# Mutating an antibody Fv against an AtuA-like ferredoxin-fold protein

The target is a bacterial AtuA-like ferredoxin-fold domain-containing protein: MKKIKLKDIAHGRSGDKGDAANVGIIAYDDKGFEIIKKHLTTERVKKHFEGICLGKVERFEMPNIRALNFLLHNTLGGGGTVSLKHDAQGKTLAAALLRMEIEV

The starting Fv, numbered sequentially along each chain: VH: EVKLVESGGGLVQPGGSLKLSCAASGITFSDYSMSWVRQTPEKRLEWVAYINSRGNKIYYPDTVKGRFTISRDNAKNSLYLQMSSLRSEDTAMYYCARGSKYDFLGEIMDVWGAGTTVTVSS VL: DIQMTQSPSSLSASLGGKVTITCKASQDDDPPIAWYQHKPGKGPRLLIQYISDLQPDIPSRFTGSGSGRDYSFSISNLEPEDIAIYYCLQGEIPLTFGGGTQLEIK

Predicted starting complex, target first:
Amino acid sequence: MKKIKLKDIAHGRSGDKGDAANVGIIAYDDKGFEIIKKHLTTERVKKHFEGICLGKVERFEMPNIRALNFLLHNTLGGGGTVSLKHDAQGKTLAAALLRMEIEV
Amino acid sequence: EVKLVESGGGLVQPGGSLKLSCAASGITFSDYSMSWVRQTPEKRLEWVAYINSRGNKIYYPDTVKGRFTISRDNAKNSLYLQMSSLRSEDTAMYYCARGSKYDFLGEIMDVWGAGTTVTVSS
Amino acid sequence: DIQMTQSPSSLSASLGGKVTITCKASQDDDPPIAWYQHKPGKGPRLLIQYISDLQPDIPSRFTGSGSGRDYSFSISNLEPEDIAIYYCLQGEIPLTFGGGTQLEIK
């Protein structure tokens, strides 16, 4: 099995949806998109953010741009989430997710 | 059936004040960020205010900062724009716009109202 | 702040033809680009989000592309209902629109 880092096959952006953080992972190509669809489950994302995301994790697919969108409910323990431009924690969440290692 | 309806536009003298309202229906209003965007007589679109879904993050461009105040009442599904110290260059059609569900792709506005006209003239 | 320079400011084209509108960003920050259609008496209509993601109910003859500072929007198989003003938007706050392109069909 070969380990790859998520950042090697995708980039990420973060946003704010009120009481949830919004983390998008956008694959660079079709092969990367198939890899993230298979490996980047809500369970893995929830565990990756253990202690930070206190609520559920939802996943949505955006195949037109080869992206997965995650809503991380009740993130940051009752602190408000903010827009991507002015939310260092939201920006940090995308960067943090991109450090995940995937075995292919 | 998502619908945004602006109201409160009209004719006002320079230095005056006006409050715009936007009524939202067909959505869970509290889930969405909202913006005000205006179209000038020259047909340019200008963003003038943003408020996130909780109402705790608010942004303005420098052209209106200190003169315009965006607010929302999530219990009434309503968005507001209080305008003061109005100038002739504030003359425009003002649109209420809903932020996209996928804000990680930027602050894209996916539903708009039909607008309300503000004319600032002596 | 990222400024968007949109060109051309006006276009005239034949039915069934193809047009291309461009937007150039003032900074090479890969801004999230959207494209809007605006007709009198209505609010703007989102056609394309995030460079190339076509909205539901928008025909596939509308396309978007680009990266870095340079972004393009095209309409093929032009129809009479395509007469409108088209705008790009860069979606990072502070939000900025391109200057608009008036499309006429002759």

All structures and outcomes here are computed predictions, not experimental measurements.

## VL CDR2 and VH CDR2

VL Tyr50 lies against the target's Arg13, Ile26 and Ile65. Does the VL Y50L variant lose predicted affinity?

Yes, predicted affinity is lost, and the starting Fv remains the best design so far. The complex cannot be modelled reliably. Leucine probably cannot replace a broad ring that covers both isoleucines and the arginine.

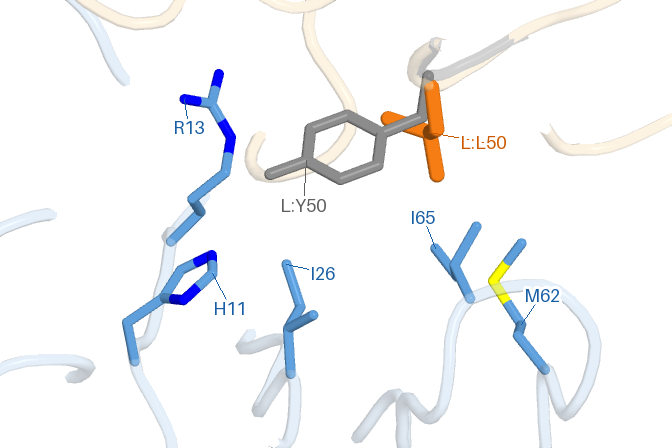
VL Y50L, laid onto the earlier pose near target Arg13, Ile26 and Ile65, with the old side chain gray, the new one orange and target residues blue. Each close-up shows one of several predicted models, with close polar atoms joined by dashes; the discussion ignores those that don't recur across predictions.

VH Arg54 grazes the target's Gly18 and Asp19. Does VH R54K weaken or strengthen the modelled association?

It does neither, and arginine stays. Lysine rests on Gly18, and one long, positive side chain seems as good as the other at this loop.

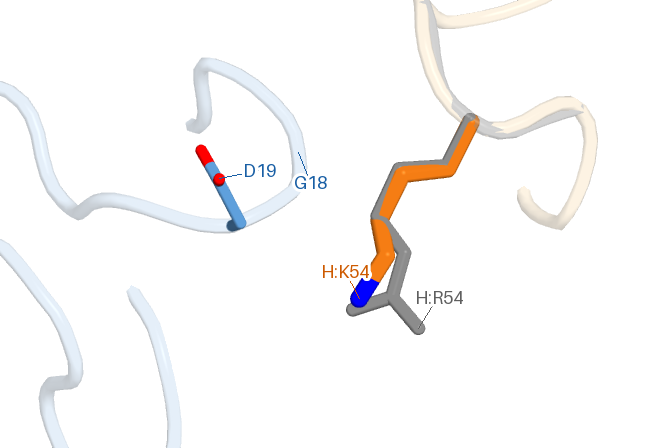
VH R54K near target Gly18 and Asp19, with the old binder laid onto the new pose.

## VH CDR3 and the VL loops

VH Phe104 contacts the target's Arg13, Ser14, Asn22, Gly24, Met62 and Asn69, and its backbone hydrogen-bonds to Arg13. VL Tyr50 covers target Arg13, Ile26 and Ile65. How does VH F104H + VL Y50H affect predicted affinity?

It decreases sharply, and the pair is dropped. No dependable binding mode emerges. Smaller, more polar rings may suit these partly hydrophobic surfaces poorly, though either mutation could be responsible.

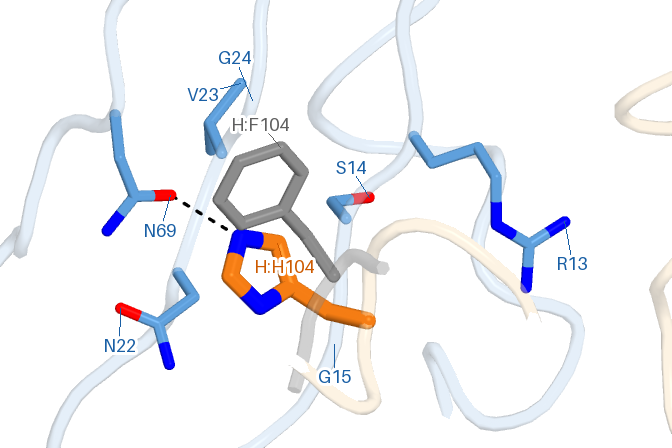
VH F104H among target Arg13, Asn22, Gly24 and Asn69.

VH Tyr102 touches only the target's Met62. Does VH Y102W raise, lower or preserve predicted binding?

It raises it, giving a new best design so far. Tryptophan keeps Met62 and also reaches target Lys17, Phe60, Asn69 and Leu71, so its larger ring probably covers hydrophobic surface that tyrosine left unused.

Nearby, the backbones of VH Asp31 and VH Phe104 gain hydrogen bonds to target Lys17 and Asn22, respectively. VH Phe104 loses touch with target Ser14, and the VH Asp103 side chain gives up its bond to Asn22.

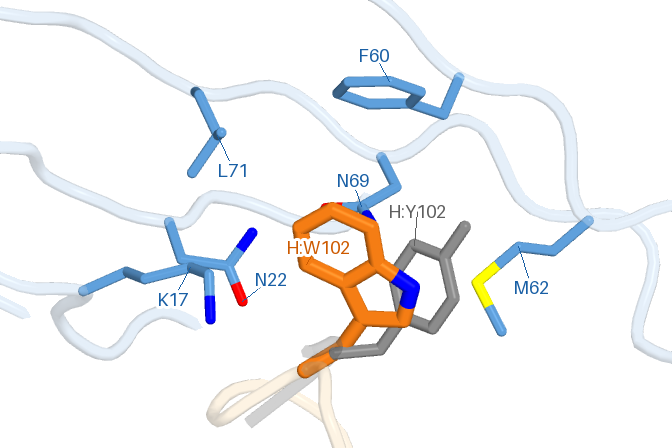
VH Y102W beside target Phe60, Met62, Asn69 and Leu71.

VH Asp103 now sits against the target's Gly15 and Asp16, its backbone bonded to Asn22, while VL Tyr50 keeps its usual partners. Does VH D103F + VL Y50W lose modelled affinity?

Yes, a great deal, and neither mutation is kept. The Fv cannot be placed with confidence. Both side chains grow, so crowding at either site is plausible.

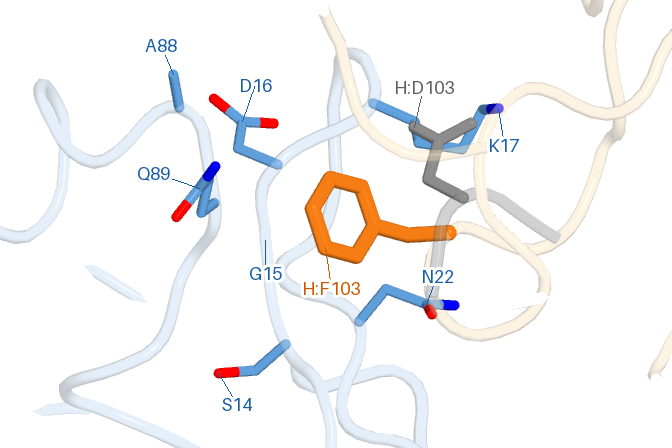
VH D103F near target Gly15, Asp16 and Asn22.

VL Asp53 hydrogen-bonds to the target's Asn64 and touches Ile65. Does VL D53M weaken or strengthen the predicted association?

It weakens it, so aspartate stays. Methionine meets target Met62 and Ile65, but the hydrogen bond disappears and the binder shifts. The added hydrophobic contact apparently does not make up for a polar anchor.

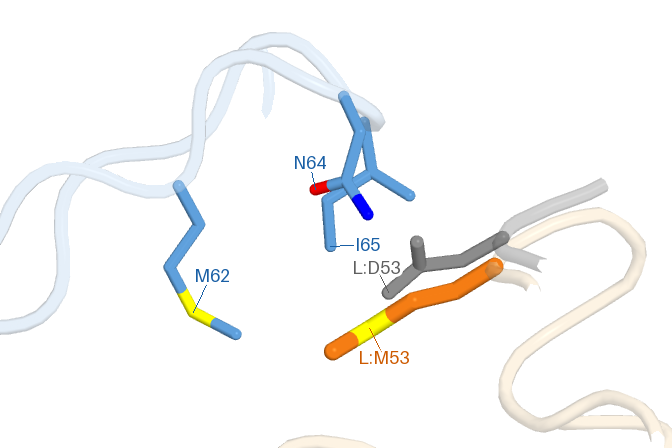
VL D53M beside target Met62, Asn64 and Ile65.

VH Leu105 leans on the target's Met62, and VL Tyr50 on Arg13, Ile26 and Ile65. What does VH L105K + VL Y50H do to computed affinity?

It falls steeply, and both mutations are discarded. The model finds no convincing arrangement. A charge beside methionine may be costly, but VL Y50H could also explain the loss.

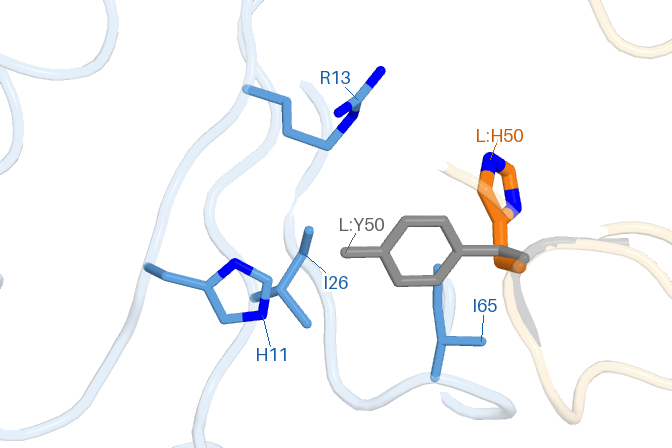
VL Y50H, laid onto the earlier pose near target Arg13, Ile26 and Ile65.

VL Pro32 and VL Tyr50 both press against the target's Arg13, the tyrosine also reaching Ile26 and Ile65. Does VL P32G + Y50P raise, lower or preserve predicted binding?

It lowers it greatly and is set aside. The complex is left uncertain. Glycine loosens a backbone and proline constrains one, so altered loop shapes could add to the loss of both rings beside Arg13.

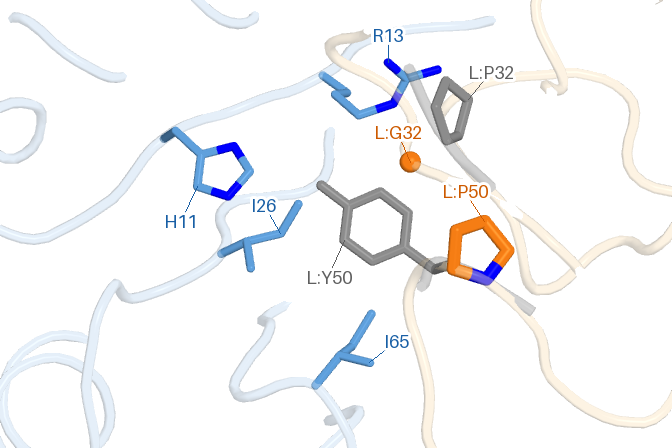
VL P32G + Y50P, laid onto the earlier pose near target Arg13, Ile26 and Ile65.

VH Leu105 contacts the target's Met62. Does VH L105I lose predicted affinity?

Yes, it does, and leucine stays. Isoleucine leaves Met62 and only brushes target Ile65. VL Asp53 gains contact with target Asn64, but VH Asp31 loses its bond to Lys17 and VH Asp103 its contact with Asp16. Branching closer to the backbone may disturb the loop's fit.

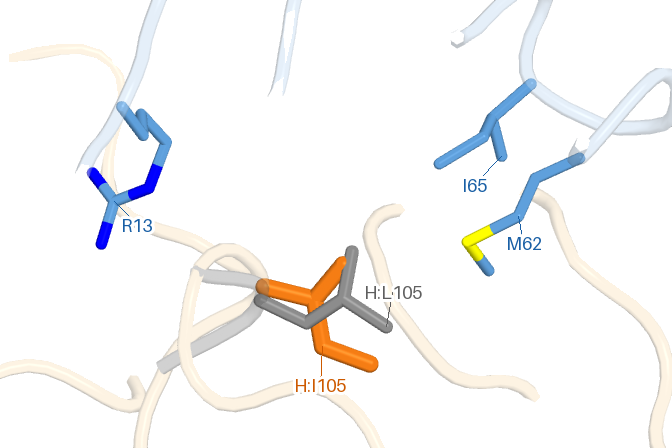
VH L105I near target Met62 and Ile65.

## Around the target's Arg13 to Asp19

VH Arg54 rests on the target's Gly18, and VH Asp103 on Gly15 and Asp16. Does VH R54K + D103G weaken or strengthen the modelled association?

It does neither, and the pair is not adopted. Lysine skims target Gly18 and Asp19, glycine keeps only the backbone bond to Asn22, and VH Asp31 loses its bond to Lys17. The aspartate side chain seems to contribute little overall, perhaps because its charge lies near target Asp16.

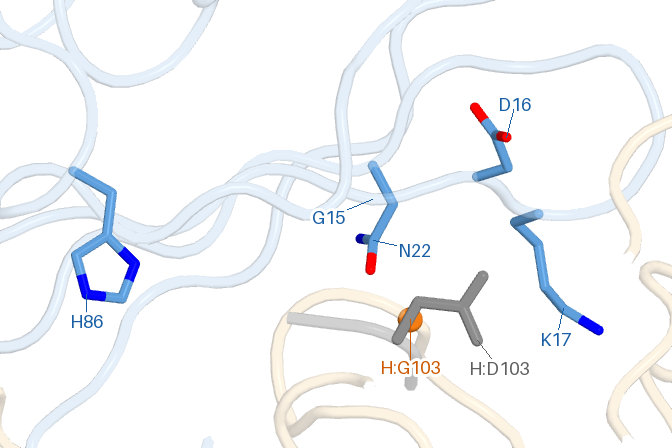
VH D103G beside target Gly15, Asp16 and Asn22.

VL Pro32 sits against the target's Arg13. How does VL P32E affect predicted affinity?

It decreases sharply, so proline stays. No reliable complex is found. Glutamate could in principle pair with the arginine, but VL Glu92 already does, and proline's compact, rigid shape probably matters more.

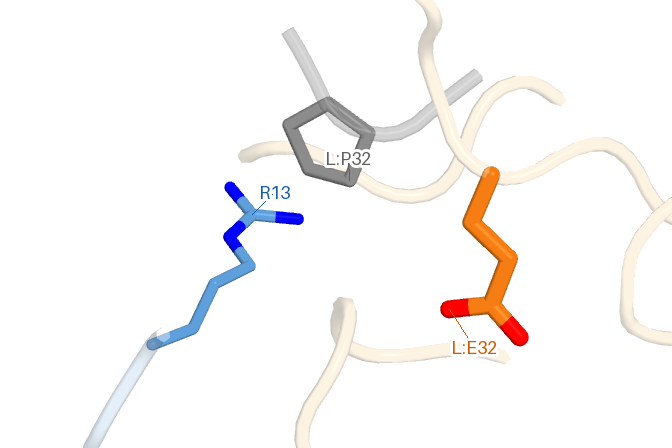
VL P32E beside target Arg13.

VH Gly106 makes only a glancing contact with the target's Arg13. Does VH G106T raise, lower or preserve computed binding?

It lowers it greatly and is dropped. The Fv's placement becomes uncertain. So small a contact does not explain this, but the loop may need glycine's backbone freedom or lack room for a side chain.

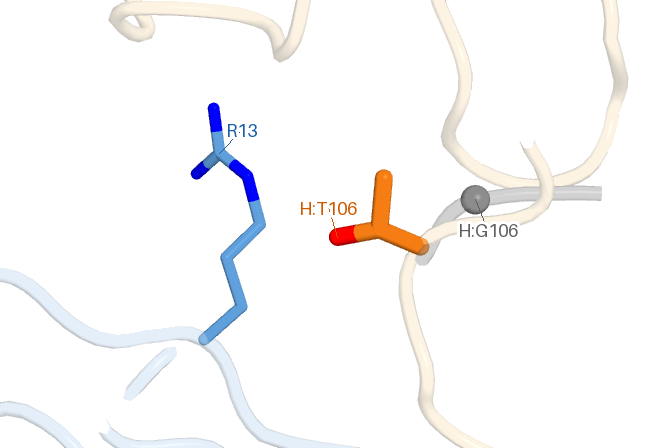
VH G106T near target Arg13.

VH Tyr50 and VH Tyr59 have no lasting contact with the target. Does VH Y50N + Y59Q lose predicted affinity?

No, predicted affinity is preserved, though the pair is not carried forward. The new residues make no consistent contact either. VH Lys57 loses a salt bridge to target Asp16 without evident cost, which suggests some tolerance in this region.

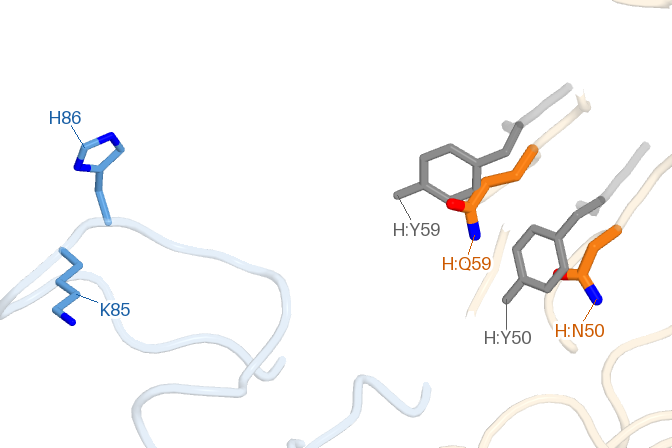
VH Y50N + Y59Q, shown with target Lys85 and His86.

## The VH loops along the target's Gly15 to Gly18

VH Asp103 lies against the target's Gly15 and Asp16, with a backbone bond to Asn22. Does VH D103S weaken or strengthen the predicted association?

It strengthens it greatly, and this variant, which also carries VH Trp102, becomes the best design so far. Serine keeps the Gly15 contact and the Asn22 bond, and adds a hydrogen bond to the backbone of Asp16. It probably fits a tight space and avoids charge repulsion while offering a hydroxyl that glycine lacks.

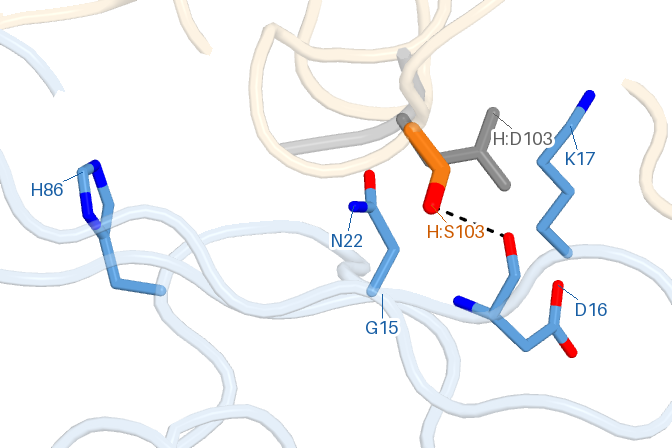
VH D103S beside target Gly15, Asp16 and Asn22.

VH Ser103 bonds to the target's Asp16 and Asn22, and VL Asp53 to Asn64. What does VH S103F + VL D53Y do to modelled affinity?

It falls steeply, and neither mutation is kept. No trustworthy structure results. Both sites trade a small polar side chain for a bulky ring, and their effects cannot be separated.

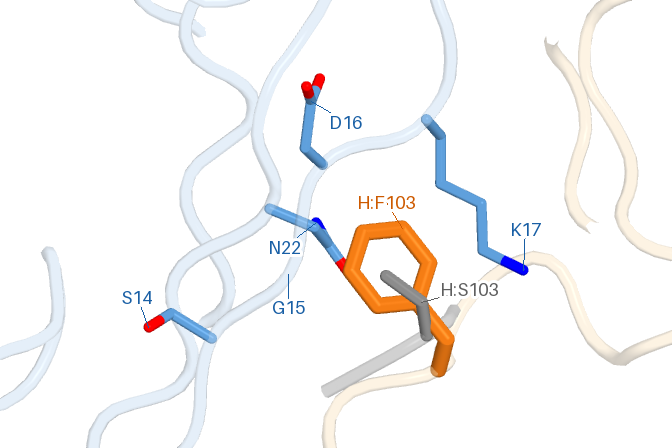
VH S103F near target Gly15, Asp16 and Asn22.

VH Asp31 now only grazes the target's Lys17. Does VH D31E raise, lower or preserve predicted binding?

It preserves it, and aspartate stays. Glutamate finds no steady partner, suggesting that this side chain matters little.

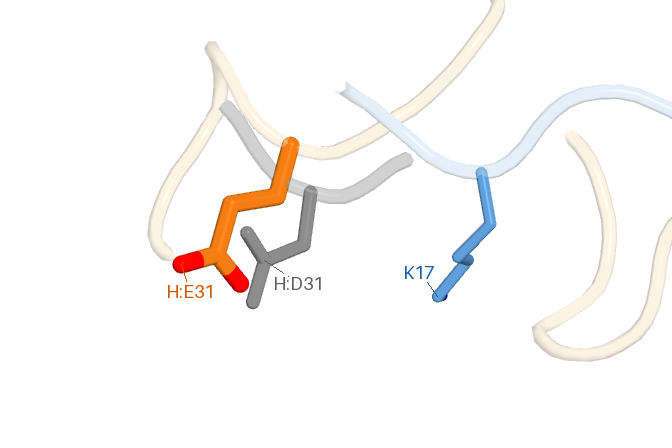
VH D31E near target Lys17.

VH Ser103 touches the target's Gly15 and bonds to Asp16 and Asn22. Does VH S103Q lose predicted affinity?

Yes, by a wide margin, so serine stays. Glutamine retains both hydrogen bonds and leans on Asp16 instead of Gly15, while VH Leu105 gains contact with target Met62. These contacts do not account for so large a loss, but the longer side chain may be cramped.

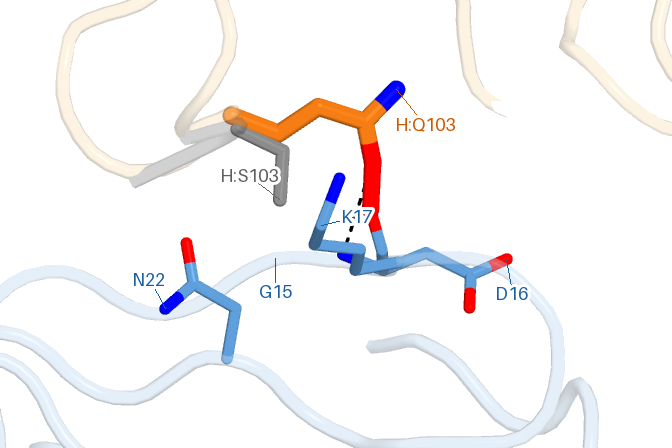
VH S103Q beside target Gly15, Asp16 and Asn22.

VH Arg54 rests on the target's Gly18, and the backbone of VH Lys101 hydrogen-bonds to Lys17. Does VH R54L + K101L weaken or strengthen the computed association?

It strengthens it, and both mutations are kept. VH Leu54 still meets Gly18, while VH Leu101 lies against Lys17, which VH Trp102 no longer touches. VH Asn52 gains a hydrogen bond to target Asp16, and VH Phe104 a contact with Val23. Removing positive charge near Lys17 may help, but neither mutation can be credited alone.

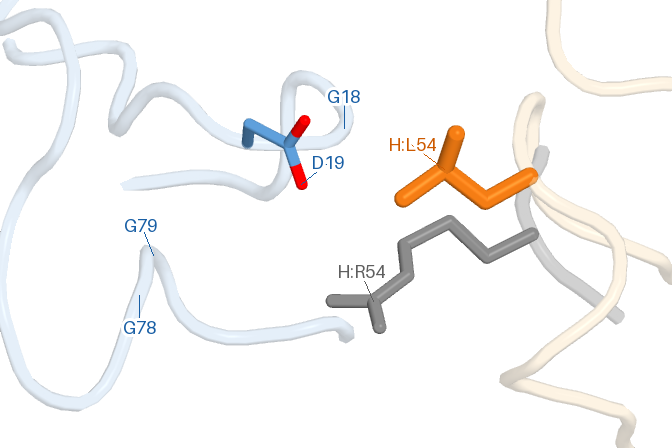
VH R54L near target Gly18 and Asp19.

## What this target wants

The best design overall carries VH R54L + K101L + Y102W + D103S. It has a confidently modelled interface and is predicted to bind far better than the starting Fv.

Its sequence: VH: EVKLVESGGGLVQPGGSLKLSCAASGITFSDYSMSWVRQTPEKRLEWVAYINSLGNKIYYPDTVKGRFTISRDNAKNSLYLQMSSLRSEDTAMYYCARGSLWSFLGEIMDVWGAGTTVTVSS VL: DIQMTQSPSSLSASLGGKVTITCKASQDDDPPIAWYQHKPGKGPRLLIQYISDLQPDIPSRFTGSGSGRDYSFSISNLEPEDIAIYYCLQGEIPLTFGGGTQLEIK

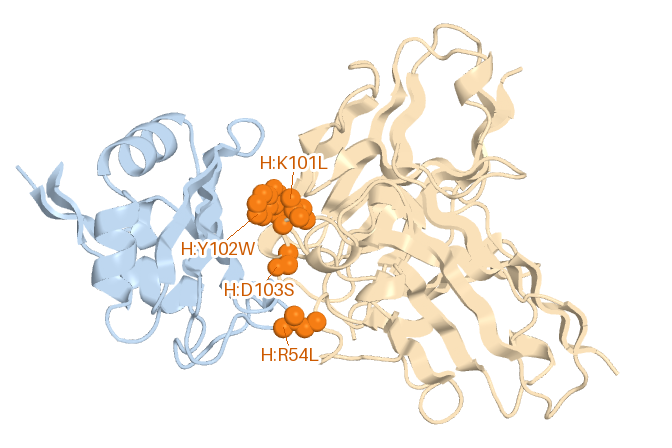
The final complex, with the target pale blue, the binder pale orange and side chains that differ from the start as orange spheres.

The predictions favor an interface centered on VH CDR3. VH 102 suits a large aromatic ring against target Phe60 and Leu71, and VH 103 a small, neutral hydrogen-bonding residue beside Gly15 and Asp16. VH Phe104 contacts the target broadly, though it was never changed alone. Leucine at VH 105 and glycine at VH 106 are best retained, and leucines at VH 54 and 101 are favored as a pair.

In VL, the models favor keeping Pro32 and Tyr50 against target Arg13, which also forms a salt bridge with the untested VL Glu92. In the final model, VL Tyr50 hydrogen-bonds to target His11 and VL Asp53 to Asn64.

The predictions argue against long or bulky side chains at VH 103, branching near the backbone at VH 105 or 106, and giving up the VL Pro32 ring, the VL Tyr50 ring or the VL Asp53 hydrogen bond.